# A Helical Minibinder for Prophage Protein DUF1660

The target is prophage protein DUF1660 from Leeuwenhoekiella aequorea.

Target sequence: MNATPSAMSFIKSLKCRVFGHKYQVSKSYKTEQQEYQCLHCQREFTTDDNGEIQPLTPKLKRINEVMEKFYIIKQERQAA

The starting binder is a 65-residue minibinder with two helices: SRKDLAIAIKELAKELKDIIEELEEEIAKAGDGDEDVKRTKKLIARLRKFYGELAKDLEELEEEN

Predicted complex (target, then binder):
């Protein structure tokens, strides 16, 4: 009934280490930056400047959002 | 509108400055040679460049007819 979330997360993390993560895009930005969620363990990821997958932290999420705001402002300036 | 765009630029520049300061504090505490630190330093340089571009955009908006 009350399965502990950390035990389930640990087991799913072990399966991902053996079989790899199965990424699904969870959010796309206008900068073409993307965020992903593993369908098995539910952990979130994003890409670095080299296009390599890395864990999505709150800091990286703030940066992805700020980068999109900057992109939108640049598009508004160029359209004028 | 130009007024709304200028307000948005000012707000974004403040948010960007706050993020840069937080990142600089974090890497000052971390050891050198870490791949995360190197990646973060490149990101800070990029964000500082964006910050400068926002300041220039604001200046141009205030000068346009």

The site lies mainly along a helical stretch of the target. There, the hydrophobic residues I63, V66, M67, F70 and I73 form a strip bordered by the basic residues K59, R62, K69, K74 and R77. Neighbouring strands and a loop add a polar patch comprising D48, D49, N50 and Q54.

The structures and binding effects described here, however plausible, are computed rather than measured. Each design is made from, and compared with, the best one so far, called the template.

## Design 1: L to R at position 61

The variant with L to R at position 61 is predicted to bind less avidly than the template. The leucine, near the end of the binder's second helix, only grazes target R77, and with arginine the binder cannot be placed reliably on the target. Repulsion between the two arginines is a plausible cause. The starting binder remains the template.

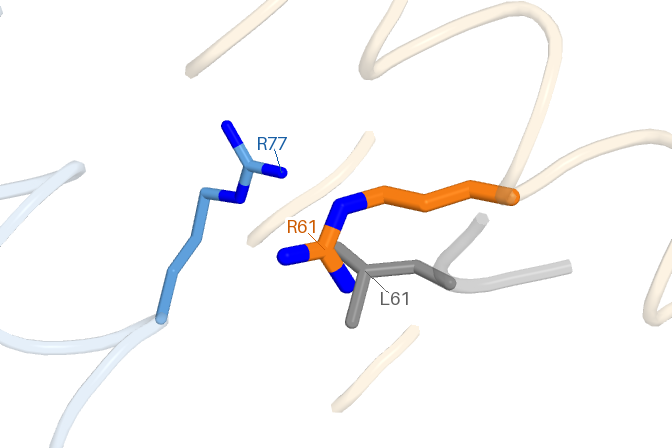
L to R at position 61 beside target R77, with the old side chain in gray, the new one in orange and the target's residues in blue. Here and below, any dashes link polar atoms that lie close in one sampled model; the text goes by what most predictions agree on, which may be fewer bonds.

## Design 2: L to V at position 23

In the prediction, L to V at position 23 appears to compromise binding. This first-helix leucine rests against target K59, whereas the valine variant has no dependable bound arrangement. Valine is shorter and less suited to a helix, and either property could be responsible. Leucine stays.

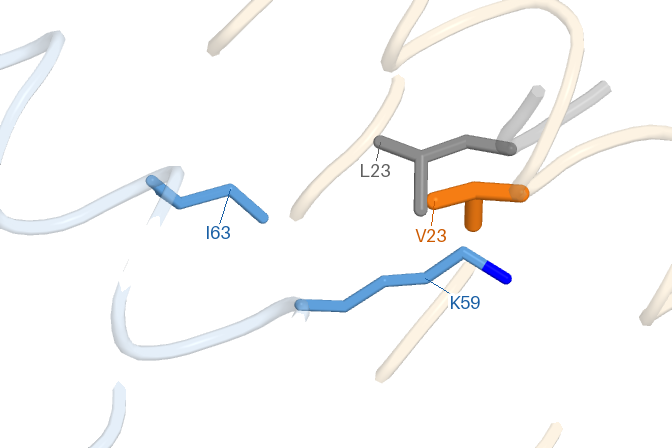
L to V at position 23, with target K59 and I63.

## Design 3: K to A at position 17

When K to A is introduced at position 17, the modelled complex is about as tight as before. Neither residue makes lasting contact with the target from this first-helix position, and both suit a helix, which probably explains the tolerance. The change is not kept.

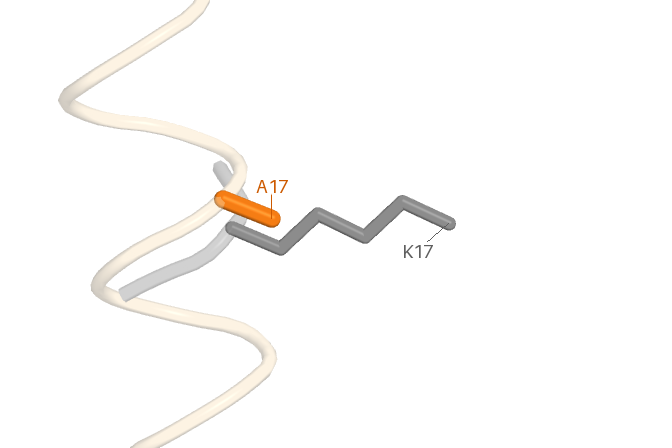
K to A at position 17, with no target residue near enough to show.

## Design 4: E to Q at position 15, I to D at position 19, E to G at position 21

Swap in E to Q at position 15, I to D at position 19 and E to G at position 21, and predicted binding ends up far weaker. In the template's first helix, E15 lies against target V66 and forms a salt bridge with K69, while I19 nestles among target R62, I63 and V66. Binder E21 has no regular partner on the target.

The variant yields no trustworthy complex. Glutamine removes a charge, aspartate brings one to a largely hydrophobic surface, and glycine tends to loosen helices. Any of these could contribute, and all three changes are dropped.

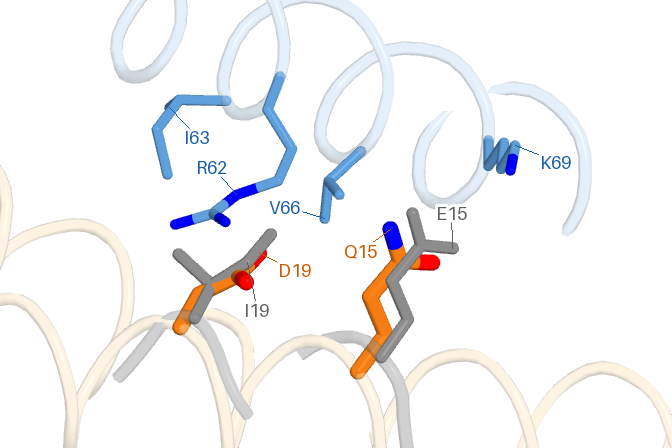
I to D at position 19 and E to Q at position 15, with target R62, I63, V66 and K69.

## Design 5: E to D at position 60

With E to D at position 60, computed engagement of the target persists essentially unchanged. Both acids form a salt bridge from the second helix to target R77, suggesting that this pairing tolerates a shorter side chain. The template keeps glutamate.

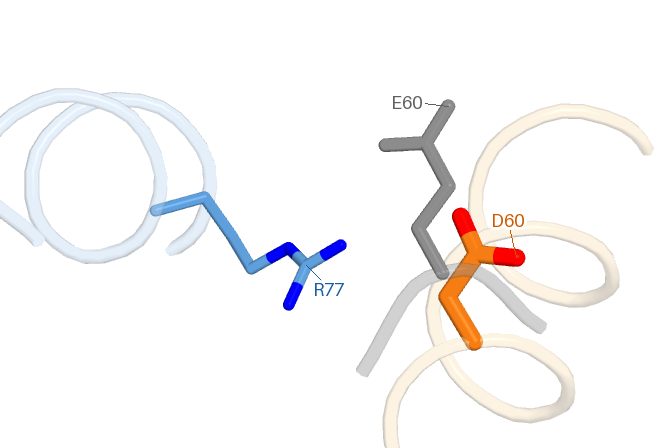
E to D at position 60, with target R77.

## Design 6: E to R at position 53

The complex bearing E to R at position 53 is expected to be looser than the template's. The glutamate, in the second helix, leans on target F70 and pairs with K74. Arginine instead puts a positive charge near that lysine, and the salt bridge from binder D57 to target K74 also disappears. The reversal thus seems to disturb a neighbouring interaction as well as its own. Glutamate stays.

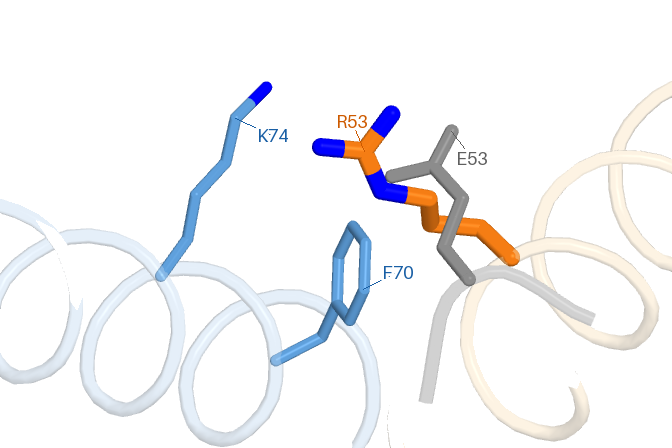
E to R at position 53, with target F70 and K74.

## Design 7: I to L at position 19

The variant with I to L at position 19 is predicted to bind more avidly than the template. Isoleucine touches target R62, I63 and V66, while leucine keeps only R62 and V66, so the contacts do not explain the gain. Leucine's greater preference for helices may play a part. This design becomes the template.

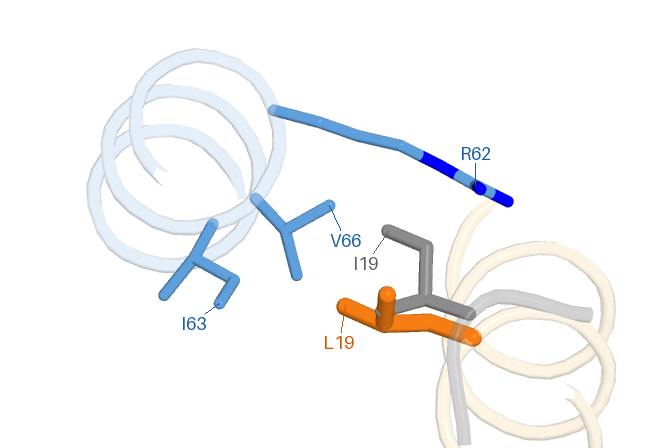
I to L at position 19, with target R62, I63 and V66.

## Design 8: I to V at position 9, E to R at position 22, F to L at position 50

Together, I to V at position 9, E to R at position 22 and F to L at position 50 appear to compromise modelled binding severely. Valine still meets target I73, and leucine still meets target M67 and F70. Binder E22, however, forms a salt bridge with target R62, and its replacement finds no stable partner. Elsewhere, binder E15 settles against target K69, and binder L61 leaves target R77.

Charge reversal beside a basic surface is a reasonable suspect, but the smaller hydrophobic side chains may also fit less well, and the effects cannot be separated. None of the changes is kept.

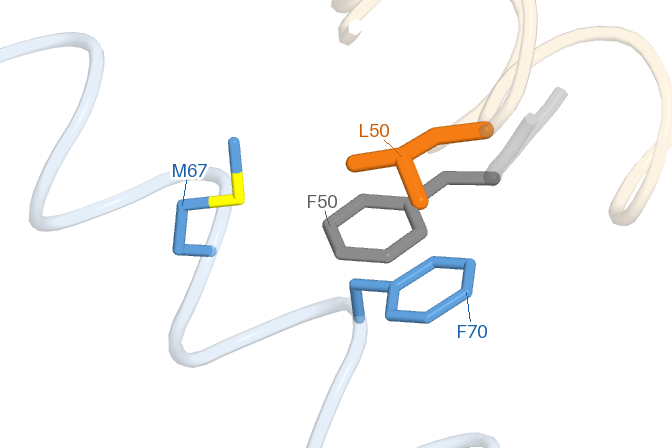
F to L at position 50, with target M67 and F70.

## Design 9: F to M at position 50

When F to M is introduced at position 50, the computed complex is tighter. Both side chains reach from the second helix to target M67 and F70, in the middle of the hydrophobic strip. Since the partners are the same, the gain may come from fit: flexible methionine can follow a surface in ways a rigid ring cannot. The new template carries L19 and M50.

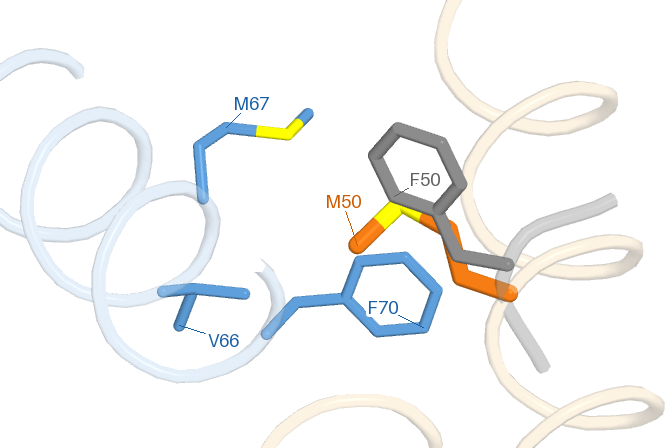
F to M at position 50, with target V66, M67 and F70.

## Design 10: M to V at position 50

Swap in M to V at position 50 and the design ends up a weaker binder in the prediction. Valine retains contact with target M67 and F70, but the surroundings shift. Binder R46 loses target M67, and binder L61 loses target R77. Meanwhile, binder L19 and D57 come to rest on target I63 and R77, respectively, and binder E22 gains a salt bridge to target K59.

The short, branched valine probably fills the space less well, and the new contacts apparently do not compensate. Methionine stays.

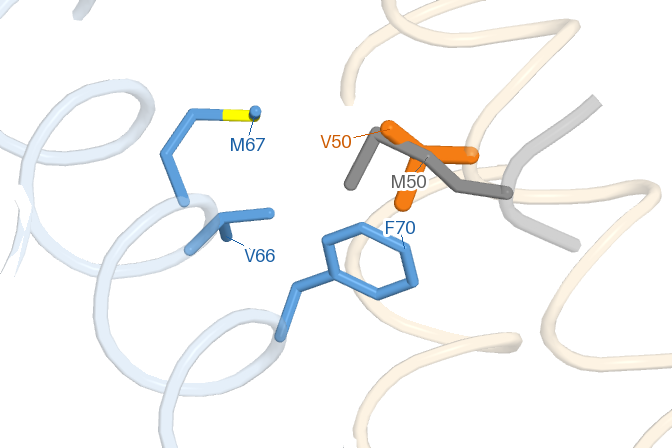
M to V at position 50, with target V66, M67 and F70.

## Design 11: L to I at position 16

With L to I at position 16, predicted engagement holds roughly steady. Either isomer sits against target V66 from the first helix, so both shapes seem adequate. Binder L19 gains contact with target I63, and binder R39 gains a hydrogen bond to target Q54, without evident benefit. The template keeps leucine.

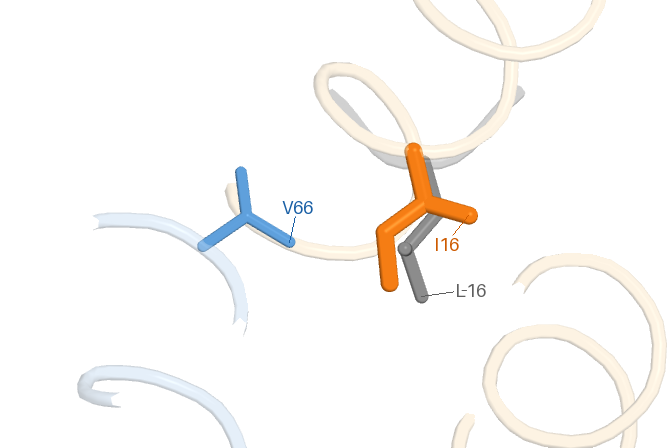
L to I at position 16, with target V66.

## Design 12: R to K at position 46

The complex bearing R to K at position 46 is expected to differ little in strength from the template's. Both residues lie against target M67 from the second helix, presumably through the hydrocarbon stem each carries beneath its positive tip. The template is unchanged.

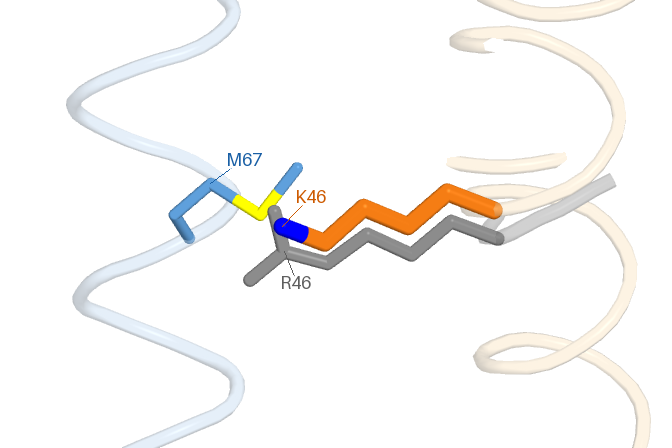
R to K at position 46, with target M67.

## Design 13: E to I at position 26

The variant with E to I at position 26 is predicted to bind about as well as the template. Late in the first helix, a salt bridge to target K59 gives way to packing against the same lysine. Binder E22 now pairs with that lysine's charge, which may offset the loss. The change is not adopted.

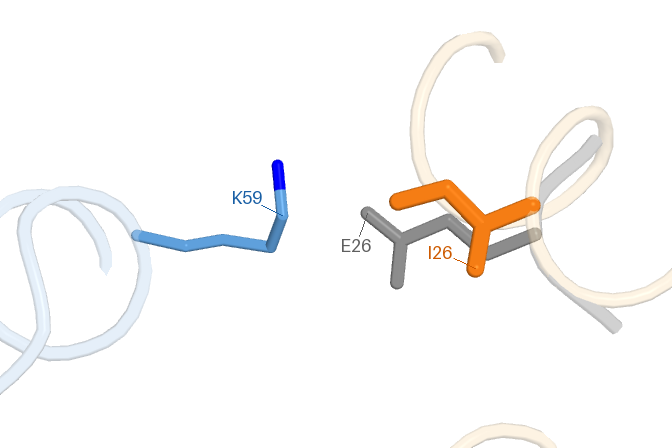
E to I at position 26, with target K59.

## Design 14: E to H at position 64

As modelled, E to H at position 64 appears to be neutral. The glutamate forms a salt bridge with target R77, whereas histidine makes no persistent contact, and binder D57 moves against that arginine. An ion pair so near the end of the chain may be too exposed or mobile to add much. Glutamate stays.

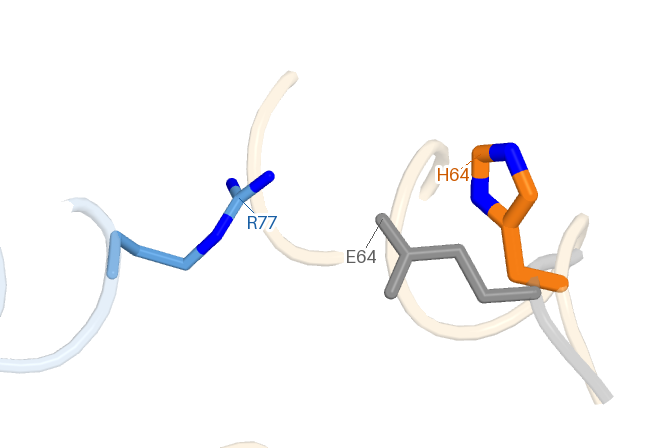
E to H at position 64, with target R77.

## Design 15: L to T at position 12, L to N at position 19, R to K at position 46

When L to T at position 12, L to N at position 19 and R to K at position 46 are introduced, the predicted complex is tighter. Binder L12 spans target V66, K69, F70 and I73, while threonine reaches only K69 and I73. Position 19 shifts from target R62 to I63. Binder K46 preserves the contact with target M67 and adds a salt bridge to D49.

The first helix also rearranges its contacts: A8 takes over from L5 against target I73, E15 lies against target K69, and L23 meets target I63. A subtly different seating may explain why polar residues can replace two leucines. No single change can be credited, and the lysine alone is neutral in design 12, where it makes no such bridge. All three changes enter the template.

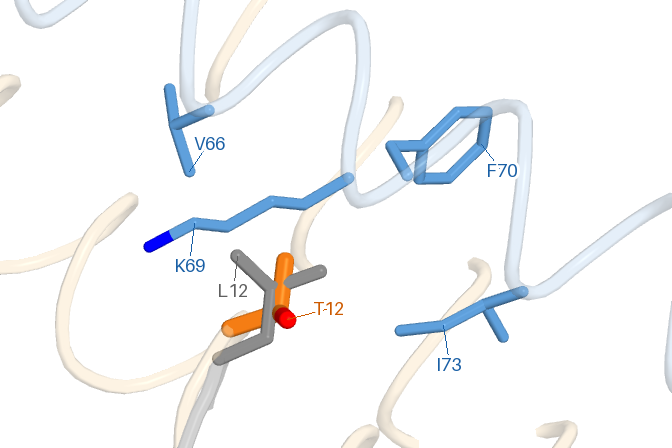
L to T at position 12, with target V66, K69, F70 and I73.

## Design 16: K to R at position 3

Swap in K to R at position 3 and the design is expected to bind much like the template. Neither residue holds a contact with the target from the start of the first helix, and the charge is conserved. Lysine stays.

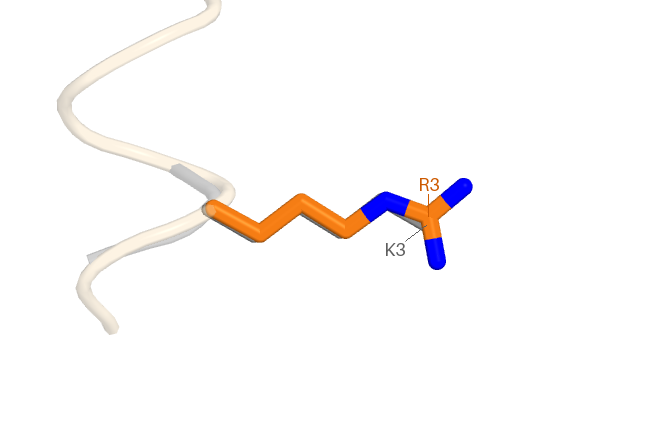
K to R at position 3, with no target residue near enough to show.

## The final binder

Design 15 is the best overall, with a confidently modelled interface and far better predicted binding than the starting binder. Relative to the start, it carries L to T at position 12, I to N at position 19 (by way of leucine), R to K at position 46 and F to M at position 50.

Final sequence: SRKDLAIAIKETAKELKDNIEELEEEIAKAGDGDEDVKRTKKLIAKLRKMYGELAKDLEELEEEN

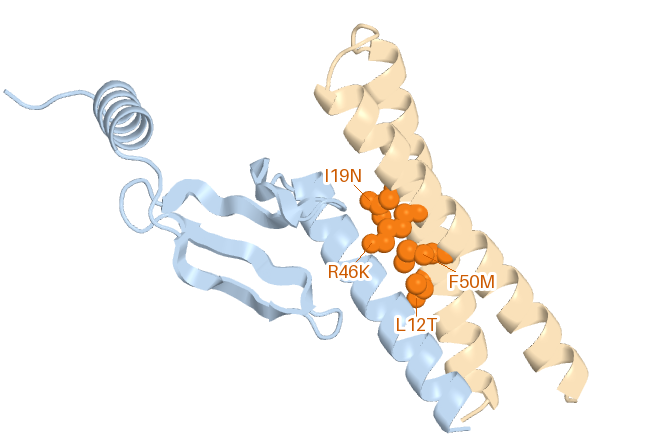
The final complex, with the target in pale blue, the binder in pale orange and the side chains that differ from the start as orange spheres.

## What the target wants

The predictions favor a binder that covers the target's hydrophobic strip with nonpolar side chains from both helices: A8, I9, L16 and L23 from the first, and L43, L47, M50 and L54 from the second. Shape matters within this set. Methionine is preferred to phenylalanine or valine at position 50, and leucine to valine at position 23, while position 16 accepts leucine or isoleucine. At position 19, leucine is favored over isoleucine, but neither this position nor position 12 has to be hydrophobic. The uncharged polar T12 and N19 do well, although they are seen only together and alongside K46.

Around the strip, the predictions favor complementary charges. Binder E15 faces target K69, E22 faces R62, E53 and D57 face K74, and either acid at position 60 faces R77. The binder's basic R39, K42 and K46 meet the target's patch around D48 and D49. The outlying acids at positions 26 and 64 can each be replaced at little predicted cost, as can the lysines at positions 3 and 17.

The changes to avoid are arginine at position 53 or 61, beside the target's basic residues, and valine at position 23 or 50. Arginine at position 22, aspartate at position 19 and glycine within a helix also warrant caution, though the evidence against them comes only from combined changes.